# Antibody substitutions against an ArsR family regulator

The starting design is an antibody Fv modelled against a DNA-binding ArsR family transcriptional regulator from Actinomycetes. All structures and binding effects here are computed estimates that only experiments could confirm.

Target: MRPLPQPARESLTLAPVLHALGDPVRLELVRRAWDRPESTCSALADGLDVPLSTLSNHWRILREAGLISMTVDGRHRRIRPRADDLSDRFPGLLDPILRLSAADPPDSGPLSSDAGTAGNTPRSGGDLA

Starting design: VH: QVQLQESGAGLVKPSETLSLTCGVAGGSISSYNWSWIRQPPGKGLEWIGEISSYGRISYNPSLKSRVTISVDTSKSQFSLKLSSVTAADTAVYYCAREDGGGGTRPRTVYWGQGTLVTVSS VL: DIQMTQSPSILSASVGDRVTITCRASQSISNALAWYQQKPGKAPTLVIYDASKLQSGVPSRFSGTESGTEFTLTISSLQPDDFATYYCQQLDYLPLTFGQGTKLEIK

Backbone model:
């Protein structure tokens, strides 16, 4: 048994939520989790060039802020967006943030140099979180 | 009530670009997932790609090098381009709106009528 | 990619029959499976979502079940309107993938 702790709905506060969203990788992970609920950690992280230990820390920060819950299903960890909890505690907060994150890519430098390729990998098995 | 209508050229020459537009009536485009699906005559369905309610575009890897999906929210339209077509791209093309999203699993409920695009010299 | 294998490819049946169509996923997809009905010259219509939930407006003679990676669509008493082609679709992993279809035709 591996329960993954998360704050209760009633204990969610705004500053930790905003802090958790204040990172380009975490913002993208949340957007993906809202698009495809109950996806595995590996599926949501597909195409992100980030070490596994860094990804695990990102998932922990998001879970501890109350944005996602994580369940263990055999070898897989699945991410559930806490959409009802967030909309109850902070009505109207998430949608504009997630829409704006798509229109403002993280590496829009002074020179237009990057064509971010969202890599789809055919790796759809095993989820190590 | 949401109504979807595909439009574009029904005949495309090999090696050229297939271009379709889906007009959306009776609803906002920005709050839903939108997808393109195709079906070769007498054959099964193939998901081409989608744009999510949060603007994320995803493509079928089998088509990714040749496909572009785009949206124009001011005109309530979204579009498909498929470059370098061959006879294998002859199909009925459907646009679709999904219900759900934004934290719930999408369901593909609203489909356009479909438009046949034939790739022939 | 997740492969969805439908069986049978063609099913012949008579009005009043109980029919079943099976779809098997190449890996676990949880309950992220939909069933569609398609009549000739028409777009598909959603019948079942989340493996077992009936879409609004669909007759109660349609039902869906799951066991592991195997999913079943059942029509308990076949009606003339039910002769069509049926597709399953998985919605757990991108790319979204369909089964190859089952044509249900009159015997």
């Amino acid at each position: 048994m591996r329960p993954l702790p998360q704050p209760a709905r009633e204990s969610l506060t705004l500053a930790p939520v905003l802090h958790a969203l204040g990172d380009p990788v975490r913002l993208e992970l949340v957007r993906r989790a809202w698009d495809r609920p109950e996806s595995t950690c590996s599926a949501l992280a597909d195409g992100l060039d980030v070490p596994l230990s860094t990804l695990s820390n990102h998932w922990r920060i998001l879970r501890e802020a109350g944005l996602i819950s994580m369940t263990v299903d055999g070898r897989h960890r699945r991410i559930r967006p806490r959409a009802d909890d967030l909309s109850d505690r902070f009505p109207g907060l998430l949608d504009p943030i997630l829409r704006l994150s798509a229109a403002d890519p993280p590496d829009s430098g002074p020179l237009s140099s990057d064509a971010g390729t969202a890599g789809n990998t055919p790796r759809s098995g095993g989820d190590l979180a | 009530q949401v109504q979807l209508q595909e439009s574009g050229a029904g005949l495309v020459k090999p090696s050229e670009t297939l271009s379709l537009t889906c007009g959306v009536a009776g609803g906002s485009i920005s709050s839903y997932n939108w997808s393109w699906i195709r079906q070769p005559p007498g054959k099964g369905l193939e998901w081409i790609g989608e744009i999510s309610s949060y603007g994320r575009i995803s493509y079928n890897p089998s088509l990714k090098s040749r496909v572009t999906i785009s949206v124009d929210t001011s005109k309530s339209q979204f579009s498909l381009k498929l470059s370098s077509v061959t006879a294998a791209d002859t199909a009925v093309y459907y646009c679709a709106r999904e219900d759900g999203g934004g934290g719930t699993r999408p369901r593909t409920v609203y489909w356009g009528q479909g438009t046949l695009v034939t790739v022939s010299s | 990619d997740i492969q969805m294998t439908q069986s049978p490819s063609i099913l012949s049946a008579s009005v009043g029959d109980r029919v079943t169509i099976t779809c098997r996923a190449s890996q676990s997809i949880s309950n992220a499976l939909a069933w569609y009905q398609q009549k000739p010259g028409k777009a598909p219509t959603l019948v079942i979502y989340d493996a077992s939930k009936l879409q609004s407006g669909v007759p109660s003679r349609f039902s869906g079940t799951e066991s592991g990676t195997e999913f079943t669509l059942t029509i308990s008493s076949l009606q003339p309107d039910d002769f069509a082609t049926y597709y399953c679709q998985q919605l757990d992993y991108l790319p979204l993938t369909f089964g190859q279809g089952t044509k249900l035709e009159i015997k």

Numbering runs sequentially along each chain. CDR-H2 sits against the target's helices, where heavy Y54 rests on R31, W34, D95, L98 and R99, and heavy S52 hydrogen-bonds to D35. Salt bridges join heavy E50 to target R36 and light D92 to target R78.

## Heavy G100Y + heavy R105G + light D92L

In CDR-H3, heavy G100 has no lasting target contact and heavy R105 grazes target P37 and E38, while light D92 in CDR-L3 pairs with target R78. What happens when they become tyrosine, glycine and leucine?

Result: Predicted affinity falls sharply. The mutant cannot be placed reliably on the target, so contacts offer no explanation.

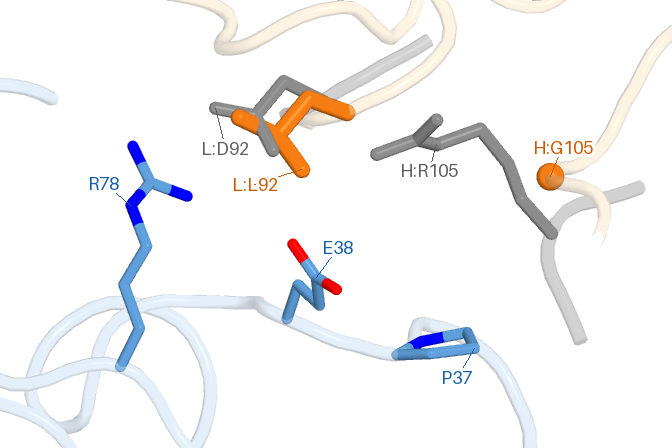
Light D92L and heavy R105G are overlaid on the earlier pose near target P37, E38 and R78, with old side chains gray, new ones orange and target residues blue. In every panel, a dashed line is a polar contact in that particular model; some don't hold up in repeat predictions, and the text doesn't count them.

## Heavy G100Y

What does tyrosine do alone, replacing the uninvolved heavy G100?

Result: This is a far poorer predicted binder than the start, with no dependable pose. The loop may need glycine's small size or backbone freedom.

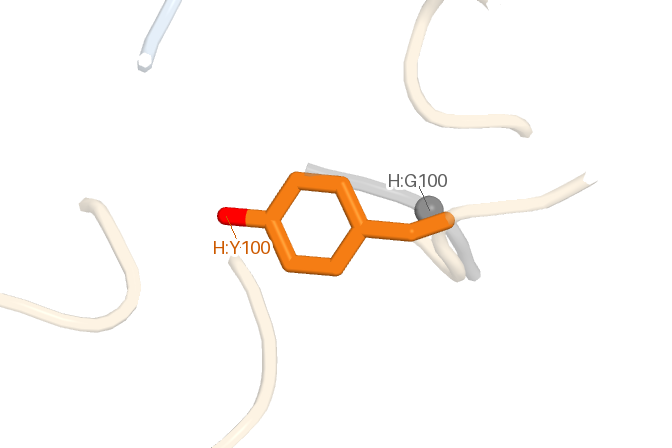
Heavy G100Y is overlaid on the earlier pose, with no target residue near enough to draw.

## Heavy S58N + heavy G100Y + light D92L

Heavy S58 in CDR-H2, like heavy G100, has no stable partner. What if it becomes asparagine, alongside the tyrosine and a leucine that removes light D92's bridge to target R78?

Result: Predicted affinity falls steeply, and the pose is uncertain. Heavy G100Y, damaging alone, is the likely cause. The starting design stays.

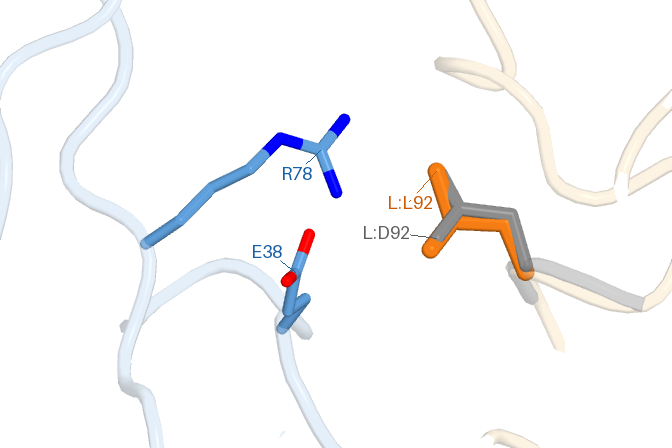
Light D92L is overlaid on the earlier pose beside target E38 and R78.

## Heavy S53R

Heavy S53 in CDR-H2 hydrogen-bonds through its backbone to target R99. How does a long, positive arginine fare here?

Result: Predicted affinity rises greatly, making this the best design so far. The backbone bond persists and heavy R56 stops resting on target R31, neither of which explains the gain. Longer-range attraction to target D35 or D95 is one possibility.

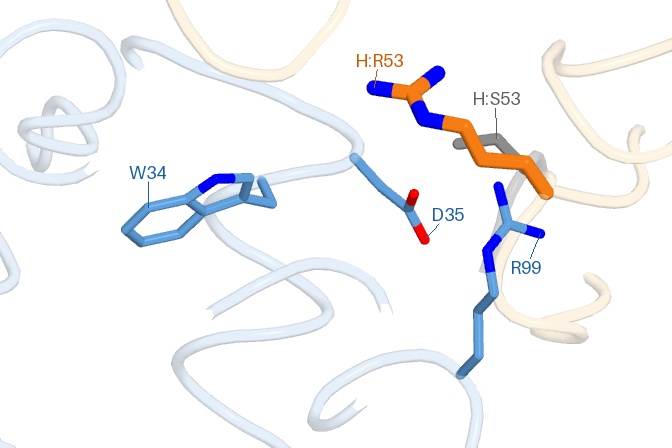
Heavy S53R is shown with target W34, D35 and R99.

## Heavy N33H + heavy G55R + heavy R56N

Heavy N33 in CDR-H1 brushes target D35. In CDR-H2, heavy G55 skims target R31, while heavy R56 bridges to target E28 and lies against R32. What do histidine, arginine and asparagine bring?

Result: The mutant is a poorer predicted binder than the best design so far. In a shifted pose, heavy H33 and N56 hydrogen-bond to target D35, heavy R55 meets target A102, and heavy R53 pairs with target D95 but nears positive R99. Losing the E28 bridge and CDR-L3 contacts with target R36 and A43 may outweigh the gains.

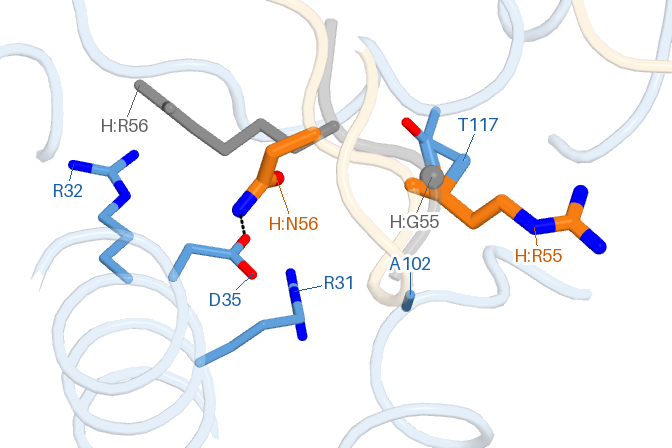
Heavy R56N and G55R are shown near target R31, R32, D35 and A102, with the old binder overlaid on the new pose.

## Light S28D + light A32S + light D92L

In CDR-L1, light S28 only just reaches target R78 and light A32 has no regular partner. What follows if they become aspartate and serine while light D92 trades its R78 salt bridge for leucine?

Result: Predicted affinity rises, and all three substitutions are carried forward with heavy S53R. Light D28 forms a salt bridge with target R75 and a hydrogen bond with H76, light L92 settles on target T40 and A43, and light S32 remains uninvolved.

As the pose moves, heavy N33 bonds to the backbone of target D35 and heavy R56 bridges to its side chain, while heavy Y54 lets go of target R31 and its bond to D95. Charge pairing and leucine's nonpolar packing plausibly help, though neither is isolated.

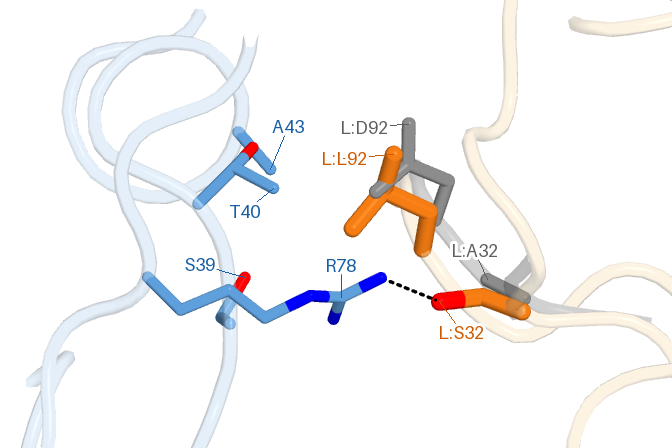
Light D92L and A32S are shown with target S39, T40, A43 and R78, with the old binder overlaid on the new pose.

## Heavy Y54F + light L92I + light L96F

Heavy Y54 lies on target W34, L98 and R99. In CDR-L3, light L92 covers target T40 and A43, and light L96 grazes target R36. What comes of removing a hydroxyl, moving a branch and adding a ring, respectively?

Result: A much poorer predicted binder emerges. The pose shifts, with heavy F54 keeping its neighbors and adding target D35, light F96 resting on target R36, and light I92 losing target T40. Heavy N33, S52 and R56 give up contacts with target D35, which may account for the fall, but no single substitution can be blamed.

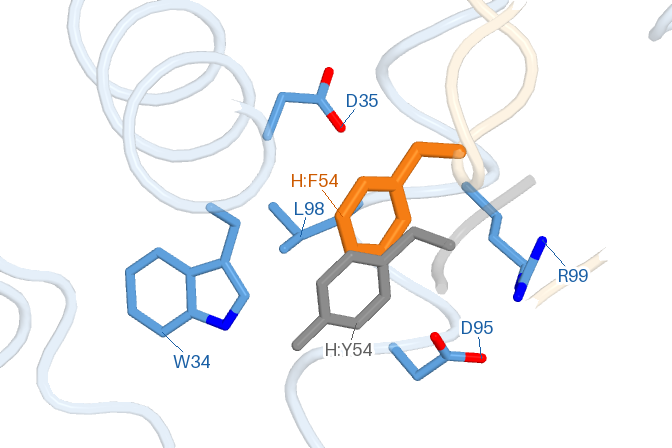
Heavy Y54F is shown among target W34, D35, D95, L98 and R99.

## Heavy R56K

Heavy R56 bridges target E28 and D35, close to the positive R31 and R32. What changes with lysine, which has the same charge?

Result: Predicted affinity falls sharply. Heavy K56 stays against target R31 without the salt bridges, and heavy N33 and S52 lose contacts with target D35. Arginine's broad guanidinium group probably spans the acids in a way lysine's amine cannot, offsetting the nearby repulsion.

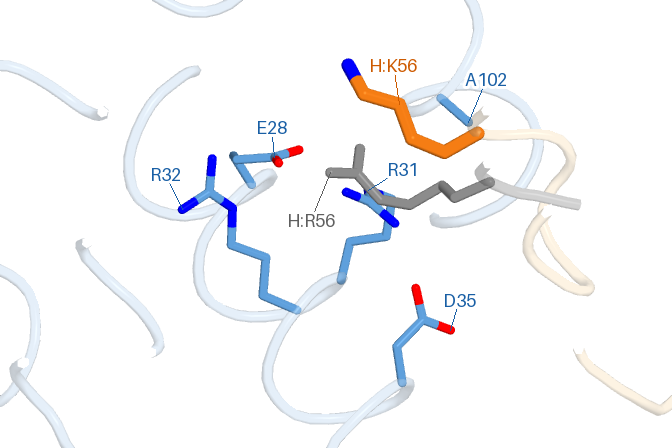
Heavy R56K is shown with target E28, R31, R32 and D35.

## Heavy G100R

Heavy G100 now lightly touches P37 in a target loop. How does arginine compare?

Result: Predicted affinity falls, although heavy R100 leans on target P37 and hydrogen-bonds to the backbone of D35. These contacts do not explain the loss, which may again reflect the loop's preference for glycine.

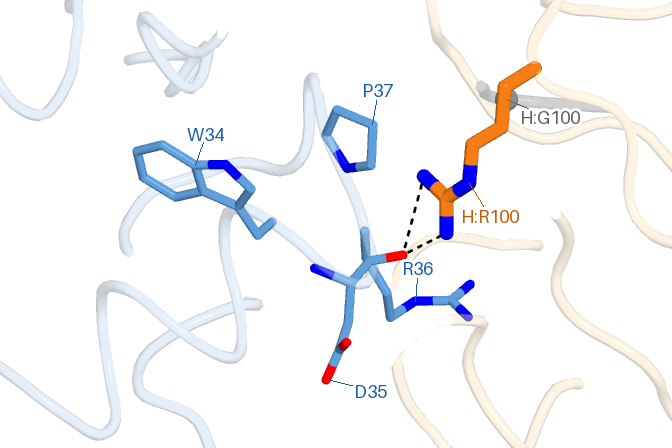
Heavy G100R is shown beside target W34, D35, R36 and P37.

## Heavy R53W

Heavy R53 uses its backbone to bond with target R99. What if its side chain becomes tryptophan?

Result: This mutant is a poorer predicted binder. Heavy W53 lies against target R31, L98 and R99 and hydrogen-bonds to D35, but the pose moves and heavy N33 and S52 lose their bonds to that aspartate. The bulky ring seems to gain packing at the polar network's expense.

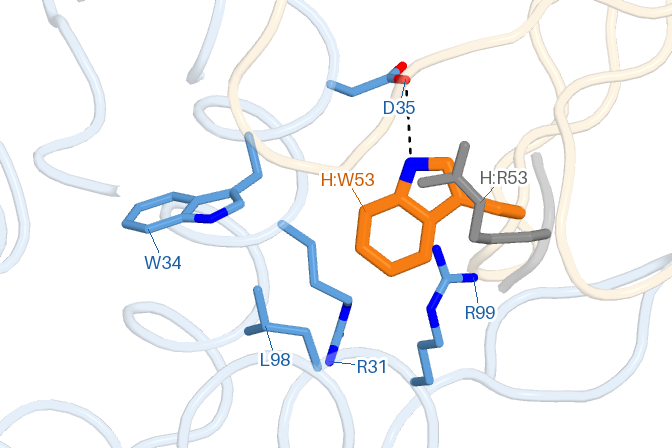
Heavy R53W is shown with target R31, D35, L98 and R99, with the old binder overlaid on the new pose.

## Heavy S30M + heavy G100S + light D28T

Heavy S30 in CDR-H1 skims target R99, heavy G100 skims target P37, and light D28 engages target R75 and H76. How do methionine, serine and threonine perform?

Result: The fall in predicted affinity is large. Heavy M30 adds little, and heavy S100 rests on target P37. Light T28 still bonds to target H76 but lacks the charge to pair with R75, and heavy R56 loses its bridge to target D35. The lost bridges and lost glycine could each contribute.

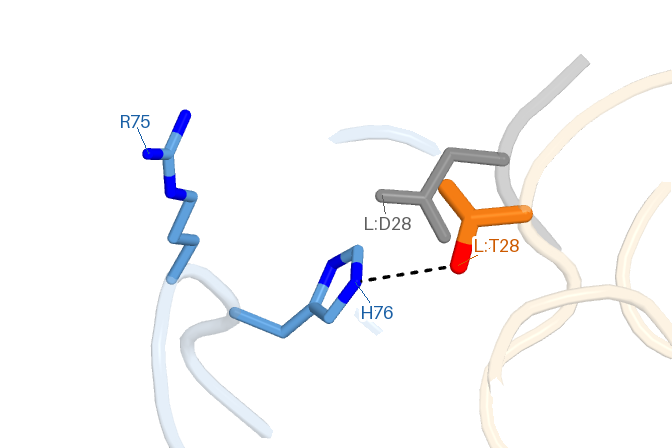
Light D28T is shown with target R75 and H76.

## Heavy S30E + heavy R56Y + light L92S

Heavy S30 brushes target R99, heavy R56 pairs with target E28 and D35, and light L92 sits on target T40 and A43. What do glutamate, tyrosine and serine do instead?

Result: They make a far poorer predicted binder. In an altered pose, heavy E30's backbone bonds to target R99, heavy Y56 meets target R31, S101 and A102, and light S92 merely grazes target S39. New contacts apparently cannot repay the loss of arginine's bridges, leucine's packing and the bonds from heavy N33 and S52 to target D35.

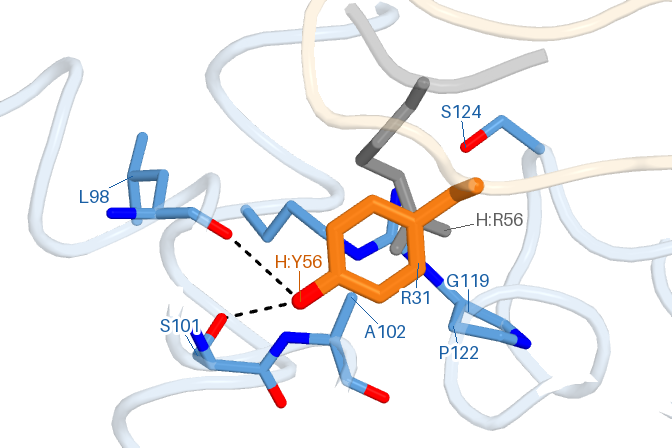
Heavy R56Y is shown near target R31, L98, S101 and A102.

## Heavy R105P + heavy R107Y + light S30D

In CDR-H3, heavy R105 lies along target E38 and R78, while heavy R107 has no lasting contact. Light S30 in CDR-L1 touches target H76 and bonds to R78. What is the effect of proline, tyrosine and aspartate?

Result: Predicted affinity falls a long way. Heavy P105 scarcely reaches target P37, heavy Y107 finds no partner, and light D28 loses its bond to target H76. Light D30 sits near the negative target E38, so repulsion may compound the lost packing.

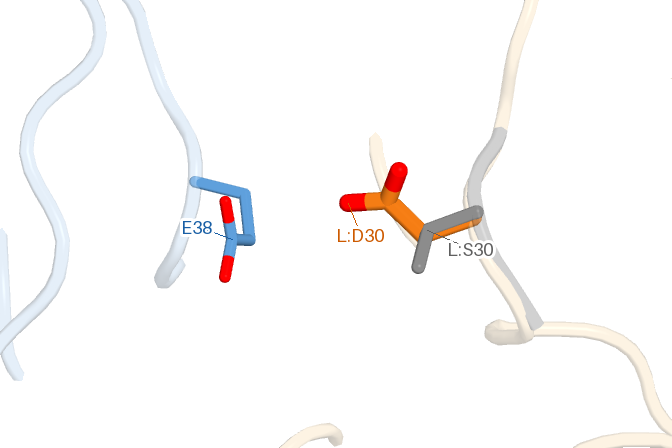
Light S30D is shown beside target E38, with the old binder overlaid on the new pose.

## Heavy R105E

Heavy R105 contacts both the negative E38 and the positive R78 of the target. What does reversing its charge do?

Result: The mutant is a poorer predicted binder. Heavy E105 hardly meets target E38 and forms no bridge with R78. Arginine's reach and its compatibility with E38 probably outweigh repulsion from R78.

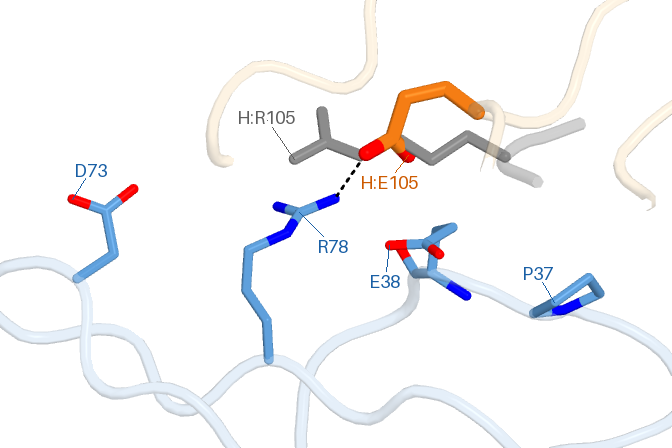
Heavy R105E is shown with target P37, E38, D73 and R78.

## Heavy S53R + light S28D + light A32S + light D92L

These substitutions give the best design overall, a far better predicted binder than the start, with a confidently modelled interface.

Final design: VH: QVQLQESGAGLVKPSETLSLTCGVAGGSISSYNWSWIRQPPGKGLEWIGEISRYGRISYNPSLKSRVTISVDTSKSQFSLKLSSVTAADTAVYYCAREDGGGGTRPRTVYWGQGTLVTVSS VL: DIQMTQSPSILSASVGDRVTITCRASQDISNSLAWYQQKPGKAPTLVIYDASKLQSGVPSRFSGTESGTEFTLTISSLQPDDFATYYCQQLLYLPLTFGQGTKLEIK

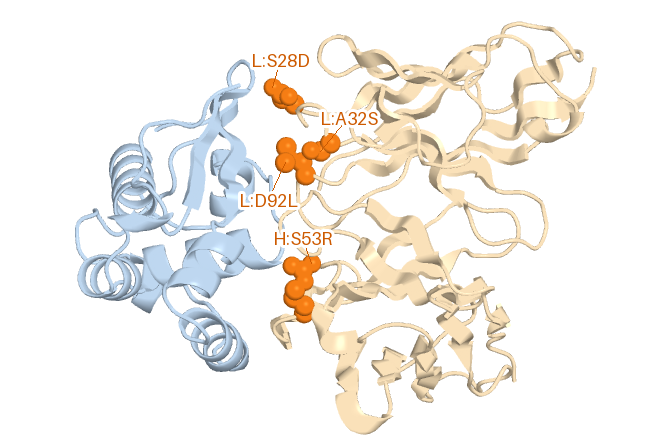
The whole final complex is shown with the target pale blue, the binder pale orange and side chains that differ from the start as orange spheres.

## What does this target want from a binder?

The predictions favor a polar network around target D35, built from heavy N33, S52 and R56, whose arginine also reaches target E28. Beside it, aromatic heavy Y54 covers target W34, L98 and R99, and acidic heavy E50 and E98 pair with target R36. Arginine is preferred over serine or tryptophan at heavy 53, and over glutamate at heavy 105.

On the light chain, they favor an acid at 28 facing target R75 together with leucine at 92 over target T40 and A43. Neutral, polar light S30 and N31 bond to target R78, while light Y93 covers target S42, A43 and D46.

The predictions argue against replacing heavy G100, swapping heavy R56 even for lysine, placing acids near target E38, or adding bulk that unsettles the bonds to target D35.